The target is the EIIA component of an ascorbate-specific phosphotransferase system (PTS) from Negativicutes, possibly just one domain of the protein. Its binding site combines a stretch of loop with a largely hydrophobic helical face.

Target sequence: MFKELIAKQRVVFADGFDHWEDAIRAAAQPLLRDGAIEESYIDDMIASVNKFGPYIVIAPDVAMPHAQGGNGVKETSISFMKVNRPVSFSASSEHDARLLFVLASIDSNSHLDMLQALVAAISDDNILAQLPNTTCVADLQKMFA

Starting minibinder, 91 residues: SPIKEAFKIFKDYYTFYKIMSKEDAEELVEILKEAYKNGDSAEELIEKLKKSNLSSEVVEFMVSIVEKLKDSEKAFRILLRLFIGFYYQSQ

Predicted structure:
Amino acid sequence: MFKELIAKQRVVFADGFDHWEDAIRAAAQPLLRDGAIEESYIDDMIASVNKFGPYIVIAPDVAMPHAQGGNGVKETSISFMKVNRPVSFSASSEHDARLLFVLASIDSNSHLDMLQALVAAISDDNILAQLPNTTCVADLQKMFA
Amino acid sequence: SPIKEAFKIFKDYYTFYKIMSKEDAEELVEILKEAYKNGDSAEELIEKLKKSNLSSEVVEFMVSIVEKLKDSEKAFRILLRLFIGFYYQSQ
């Protein structure tokens, strides 16, 4: 997963955001640049959090921005962003995250496949501990060399 | 890790979800959302499932998988987010 993200330039590093909406927009930019998603999918991800709550924060420090499949998604794809200052998705610190994985899927089966790949990639305790310390692509390249 | 524990249970749910009626899935997600919002324990969710209008097959399955995380609060809360997120992705 991470080797492919690096090769496709679908990795973002940021210092911080005052608003979680801006974090989602920034994390999605590589997918928008590549034509994998349309701007409306970014709007849908933001609307999803407002409508349904911060369920995109799937674990401590880990958010998985996504929306209902198919609309505005041209290619099943993923991007990764590490933010130095945690992004707050609610008043509860339980929903703070430095690691954002934008998921774009054309259907629910491809969504589950991406979720399985993500969980496999971040279930290594060493990987999960080291990711928040990365500040550039070179740091990721060393982790996944 | 809590993420790995939760996802292991979520994989079992995925196959079962495909055979669940639309009416049961709609009621289930509302129960799960309420449990997450209220900070319910796995045991509190199990009691809600048993008192629900869900079909007995759904209740039996959901109780069996939720019970596996009774002592893993972090994994249980991750599992709730996975269930709810998956439902909205499937719509």
């Amino acid at each position: 997963m991470f080797k492919e993200l690096i090769a496709k330039q679908r990795v973002v590093f940021a210092d911080g955001f005052d608003h979680w909406e801006d974090a989602i927009r920034a994390a999605a930019q590589p997918l928008l640049r590549d034509g994998a998603i349309e701007e409306s999918y970014i709007d849908d991800m933001i609307a999803s959090v407002n409508k349904f709550g911060p369920y995109i924060v799937i674990a401590p420090d880990v958010a998985m921005p996504h929306a209902q499949g198919g609309n505005g998604v041209k290619e099943t794809s993923i991007s990764f962003m590490k933010v130095n200052r945690p992004v707050s998705f609610s008043a509860s610190s339980e929903h703070d995250a430095r690691l954002l994985f934008v998921l774009a899927s054309i259907d629910s089966n491809s969504h589950l496949d991406m979720l399985q790949a993500l969980v496999a990639a971040i279930s290594d305790d060493n990987i999960l501990a080291q990711l928040p310390n990365t500040t550039c692509v070179a740091d990721l390249q060393k982790m996944f060399a | 890790s809590p993420i790995k524990e939760a996802f292991k249970i979520f994989k079992d749910y995925y196959t079962f979800y495909k055979i669940m009626s639309k009416e049961d899935a709609e009621e289930l997600v509302e129960i799960l959302k309420e449990a997450y919002k209220n900070g319910d324990s796995a045991e509190e969710l199990i009691e809600k499932l048993k008192k629900s209008n869900l079909s007995s097959e759904v209740v039996e399955f959901m109780v069996s998988i939720v019970e596996k995380l009774k002592d893993s609060e972090k994994a249980f809360r991750i599992l709730l987010r996975l269930f709810i997120g998956f439902y909205y992705q499937s719509q």

The binder's helix 1 lies along target L112, L115, Q116, V119 and S123. Its helix 5 crosses the target loop from Y55 to P60 and reaches H66. Every structure and binding outcome here is a computational prediction, not a measurement.

## Candidate 1: K4L and Y14P

Predicted binding is preserved under K4L and Y14P. Binder K4 rests against target S123, whereas leucine only grazes S123 and V119. Proline keeps the tyrosine's contact with target L112, although it usually strains a helix. The starting sequence remains the working design.

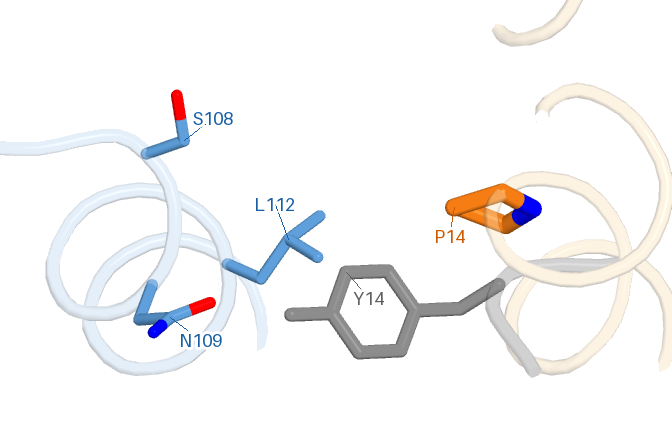
Y14P beside target S108, N109 and L112, with the old side chain gray, the new one orange and target residues blue. Throughout, dashed lines are the polar contacts of just the one model drawn; a bond that most other predictions lack is treated as absent in the text.

## Candidate 2: I78W and R81F

With I78W and R81F, the binder is expected to bind worse. Binder R81 hydrogen-bonds to the target's V57 backbone and forms a salt bridge with its E94; phenylalanine can do neither. Tryptophan trades target A59 and P60 for I58 and M64. The binder shifts, and its R77 also loses E94. Added bulk may not compensate for those polar links, and the pair is dropped.

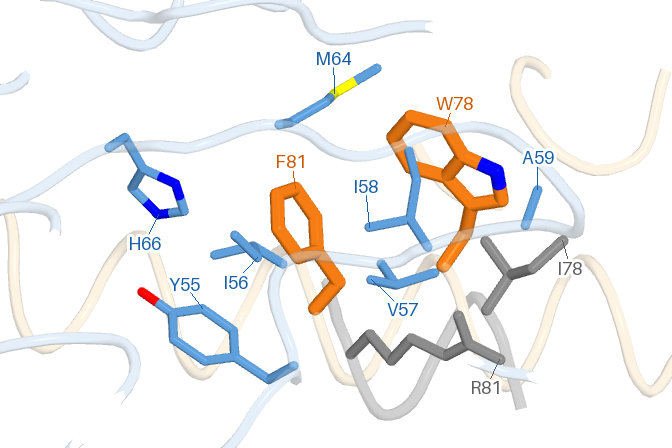
I78W and R81F near target Y55, I58, A59, M64 and H66.

## Candidate 3: S1I and K18E

Under S1I and K18E, the modelled interaction is disfavoured. Binder S1 brushes target S123 and D125, and binder K18 brushes target N109. Neither replacement holds a steady contact, and binder I3 loses target A59. Either could be responsible, and neither is kept.

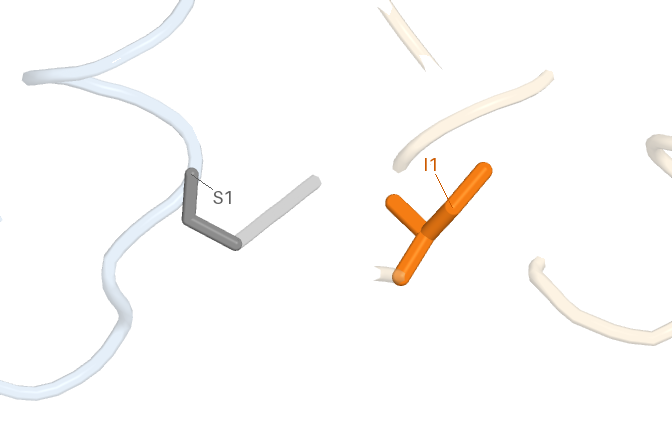
S1I, with the old binder laid onto the new pose and no target residue close enough to draw.

## Candidate 4: K18A and L82F

The K18A and L82F variant parallels the working design in predicted binding. Alanine gives up a faint contact with target N109, while phenylalanine settles against target I58, which leucine only skims. The changes may be minor or may cancel; neither carries forward.

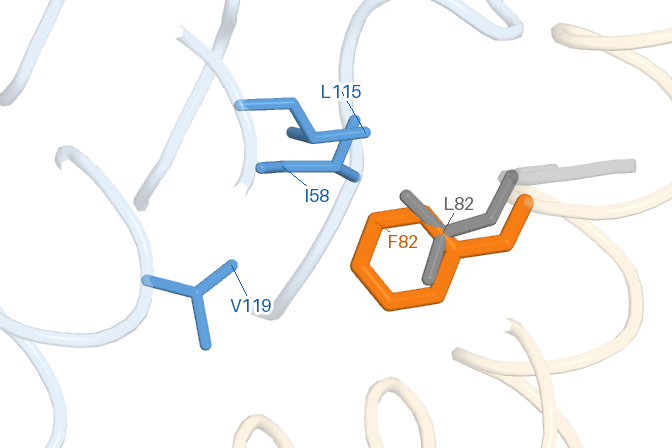
L82F among target I58, L115 and V119.

## Candidate 5: S1Y and K4T

Together, S1Y and K4T reduce predicted target engagement. Tyrosine leans on target D125, but the short threonine retains little of lysine's contact with target S123. That lost reach may be the cost, though the pairing leaves this uncertain. Both are discarded.

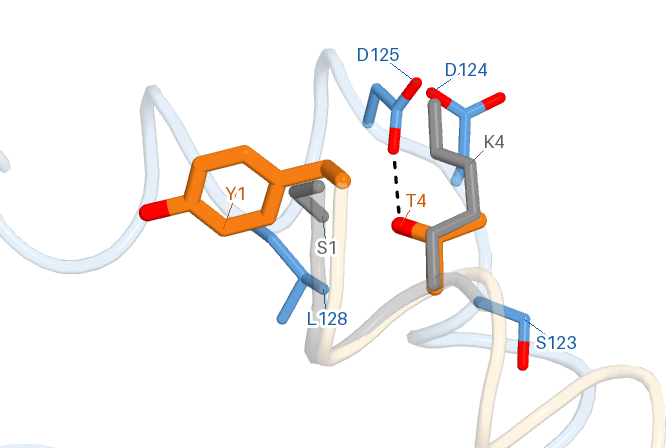
S1Y and K4T near target S123, D124, D125 and L128, with the old binder laid onto the new pose.

## Candidate 6: F7Y

F7Y is probably indistinguishable from the working design in modelled binding. The ring keeps target Q116 and V119 and exchanges L115 for A120. The added hydroxyl brings no new hydrogen bond, and phenylalanine stays.

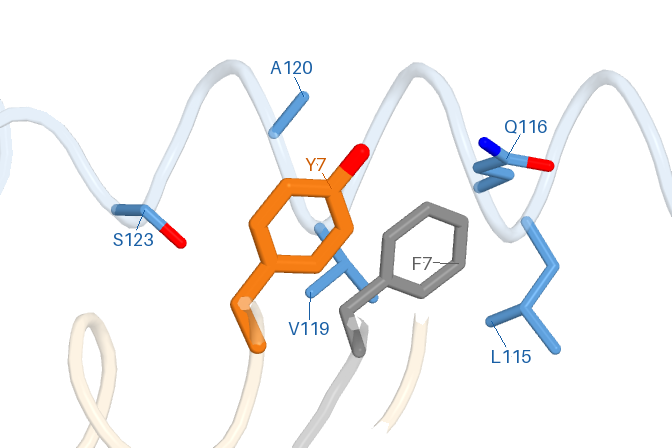
F7Y against target L115, Q116, V119, A120 and S123.

## Candidate 7: F10Y and Q89G

Predicted binding improves under F10Y and Q89G. Tyrosine keeps target L115, adds L112 and hydrogen-bonds to H111. Glycine gives up glutamine's packing on target H66 and H111, but forms a backbone-to-backbone hydrogen bond with Q68.

Binder K11 and G85 also gain hydrogen bonds, to target Q116 and H66 respectively. Removing a side chain may let helix 5 sit closer, though the credit cannot be divided between the replacements. Both enter the working design.

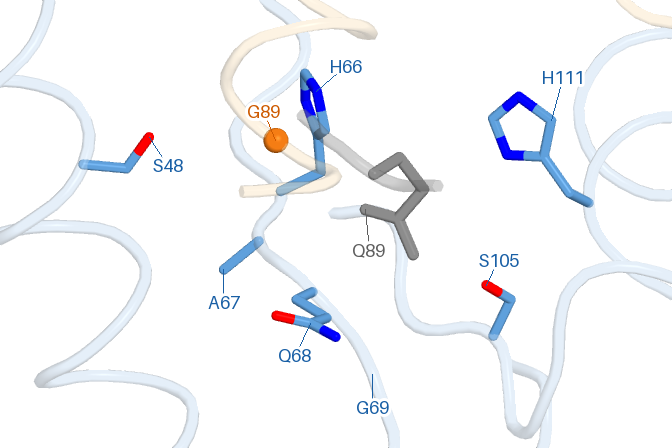
Q89G near target H66, A67, Q68 and H111.

## Candidate 8: Y14H

If Y14H is made, the binder is predicted to bind worse. Tyrosine covers target H111 and L112, while the smaller, more polar histidine reaches only L112. Binder Y10 loses its hydrogen bond to H111 too, suggesting that the neighbouring tyrosines support each other. Y14 stays.

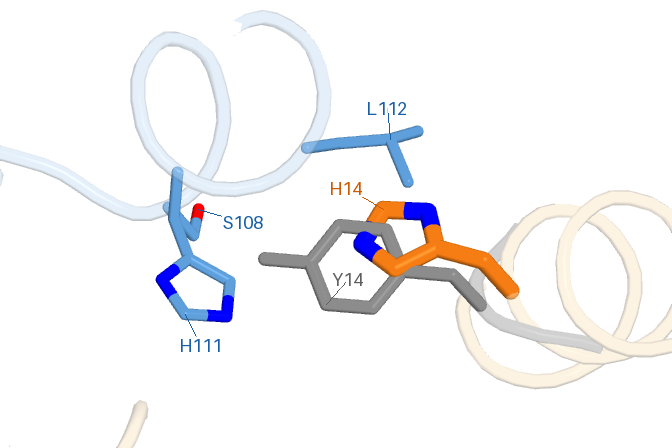
Y14H beside target S108, H111 and L112.

## Candidate 9: I3V

Under I3V, the computed interaction is strongly disfavoured. Isoleucine spans target A59 and V119, linking the loop to the helical face. Valine, one carbon smaller, touches V119 and I122 but misses A59, and binder K11 loses its bond to target Q116. The extra reach appears to matter, and I3 is retained.

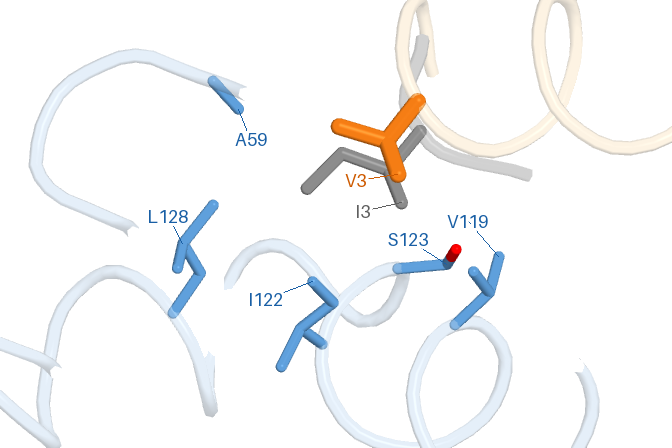
I3V among target A59, V119, I122, S123 and L128.

## Candidate 10: K4T

K4T alone falls far below the working design in predicted binding. Threonine contacts target S123 and even gains a hydrogen bond to D125. However, binder S1 loses its bond to the S123 backbone, and binder I3 and F7 lose target V119 and Q116 respectively. The new bond seems to come at the expense of helix 1's wider fit, so lysine remains.

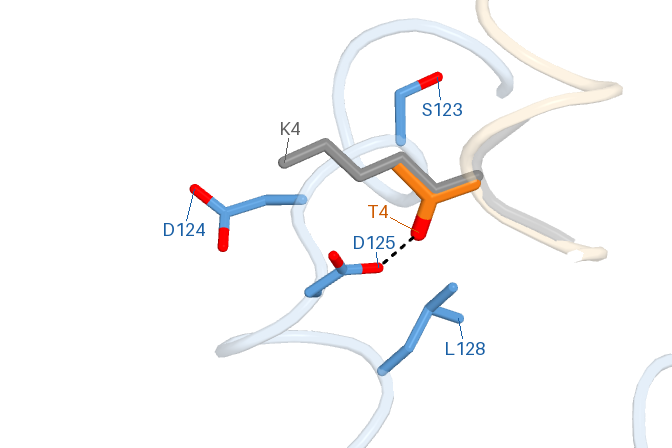
K4T near target S123, D124, D125 and L128, with the old binder laid onto the new pose.

## Candidate 11: G85S

G85S improves predicted target engagement. Serine preserves glycine's backbone hydrogen bond to target H66, adds another bond to that histidine and nestles against target Y55. Binder Q91 also gains a backbone hydrogen bond with target Q68. A small hydroxyl-bearing side chain apparently fills this space without crowding it, and G85S joins the working design.

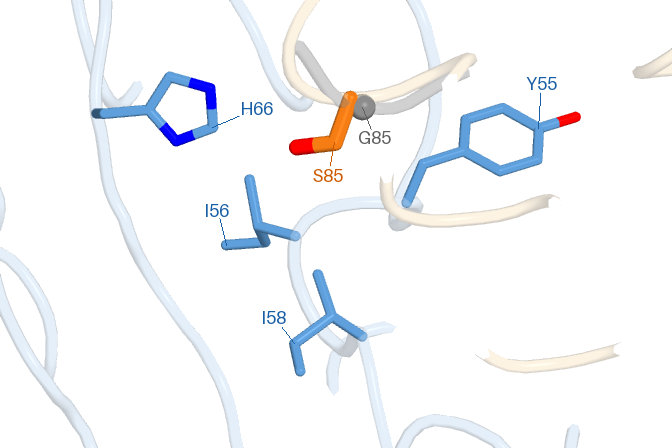
G85S among target Y55, I56, I58 and H66.

## Candidate 12: K33R and L54I

K33R with L54I is probably a looser binder than the working design in the model. Lysine lies against target Y55, while arginine only brushes Y55 and F52. Binder position 54 has no steady target contact either way. Binder L82 and Q91 also lose target I58 and Q68 respectively. Poorer packing may explain the result, and neither replacement is kept.

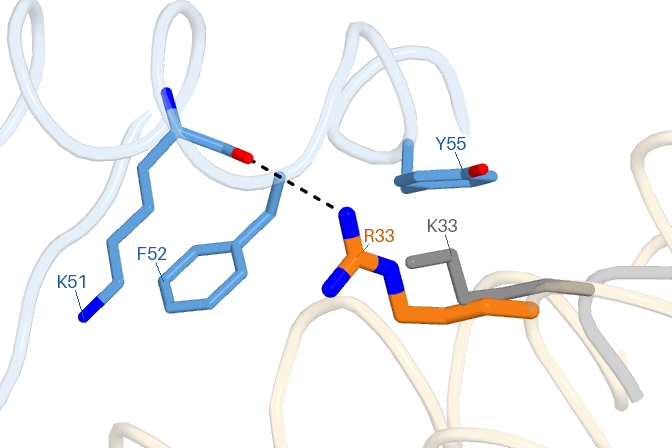
K33R near target K51, F52 and Y55.

## Candidate 13: K50R

Computed binding is preserved under K50R. Neither side chain on helix 3 makes steady contact with the target, and the charge is conserved, so little change makes sense. The working design keeps lysine.

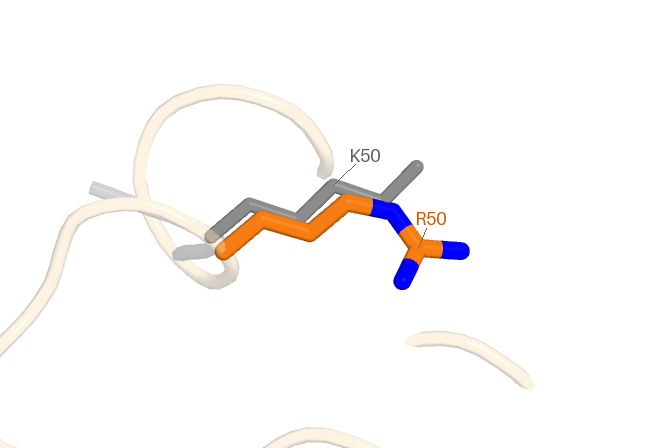
K50R, with no target residue close enough to draw.

## Candidate 14: K4L and F7Y

With K4L and F7Y, the binder is expected to bind worse. Leucine again only grazes target V119 and S123. Tyrosine drops target L112, which binder F7 now reaches, and binder K11 loses its bond to target Q116. Both replacements appeared in neutral candidates earlier, so their combination or the changed background may matter. They are set aside.

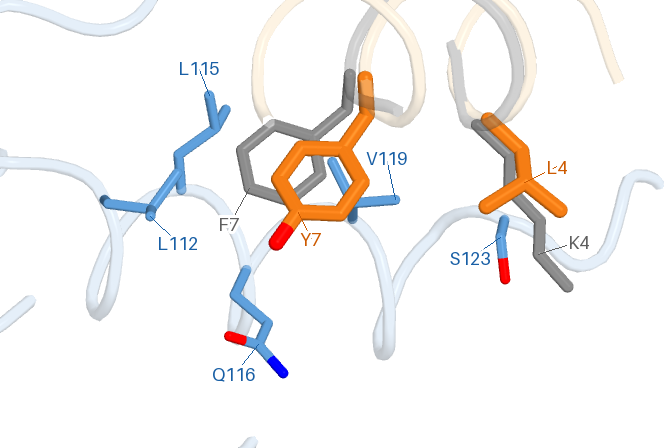
K4L and F7Y along target L112, L115, Q116, V119 and S123.

## Candidate 15: F7Y and V29A

Under F7Y and V29A, the predicted interaction is strongly disfavoured. Tyrosine leaves target L112 and L115 and picks up A120. The binder shifts, and its I3, K11 and Y14 all lose contacts. Position 29 has no steady target contact, but shrinking it could alter the binder's own packing. Neither replacement is adopted.

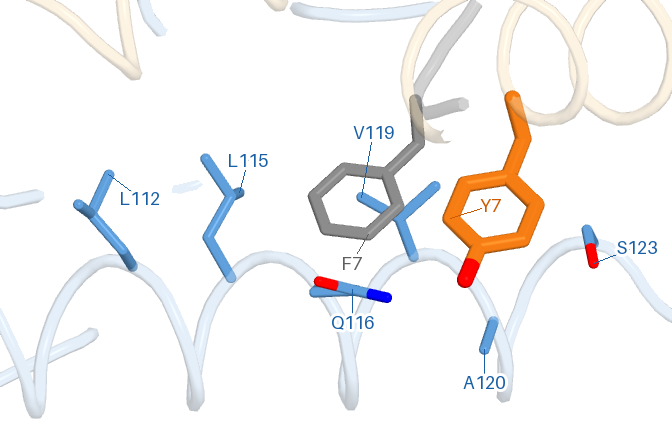
F7Y beside target L112, L115, Q116, V119, A120 and S123.

## Candidate 16: Y14H

Y14H, now alongside S85, underperforms the working design in predicted binding. Tyrosine here hydrogen-bonds to the target's S108 backbone and covers H111 and L112; histidine merely skims N109 and L112. The binder moves, and its I3, K4 and F7 lose contacts, apparently outweighing a new salt bridge between its K11 and target D113. Tyrosine stays.

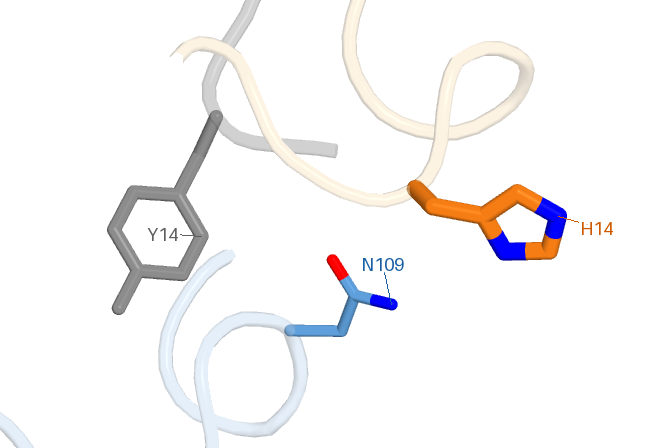
Y14H near target N109, with the old binder laid onto the new pose.

## Candidate 17: F7L and L82R

F7L and L82R together sharply reduce predicted target engagement. Leucine loses target L112, L115 and Q116, touching only V119 and I122. Arginine keeps target I58 and bonds to its backbone, but brings charge into hydrophobic surroundings. The binder shifts, and its I3 loses target A59 and V119. Either replacement could be the cause, and both are dropped.

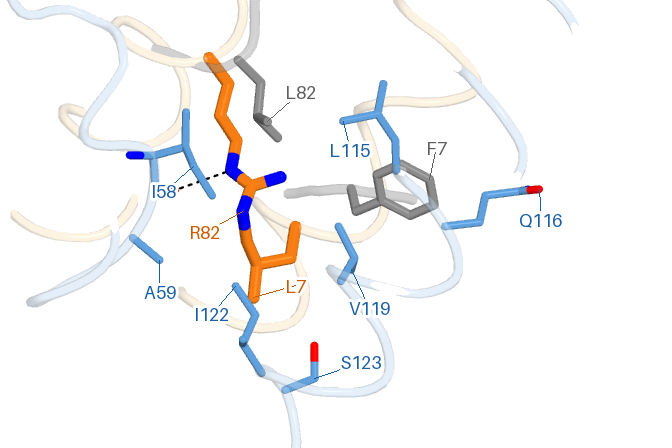
F7L and L82R near target I58, A59, L115, V119 and I122.

## What the target wants

The best design is candidate 11, carrying F10Y, G85S and Q89G. It is predicted to bind far better than the start, with a confidently modelled interface.

Final sequence: SPIKEAFKIYKDYYTFYKIMSKEDAEELVEILKEAYKNGDSAEELIEKLKKSNLSSEVVEFMVSIVEKLKDSEKAFRILLRLFISFYYGSQ

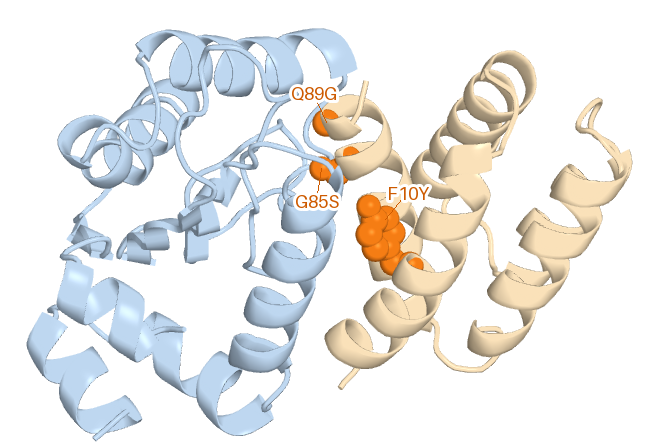
The final complex, with the target pale blue, the binder pale orange and the changed side chains as orange spheres.

On binder helix 1, the predictions favor isoleucine at 3 to span target A59 and V119, lysine at 4 against S123, and phenylalanine at 7 across the hydrophobic face. Tyrosines at 10 and 14 cover target L112 and its neighbours, though proline at 14 was tolerated in one early pair.

On helix 5, they favor serine at 85 for target H66 and glycine at 89, the latter tested only with F10Y. Hydrophobic I78, L82, F86 and Y88 supply packing, while R77 pairs with target E94 and R81 bonds to the loop's backbone. Binder K33 and Y36 on helix 2 rest against target Y55.

The predictions argue against valine at 3, threonine at 4, histidine at 14 and paired aromatics at 78 and 81, and no replacement of F7 helps. They also favor preserving the overall fit: every candidate that shifts the binder fares worse, even when it gains contacts.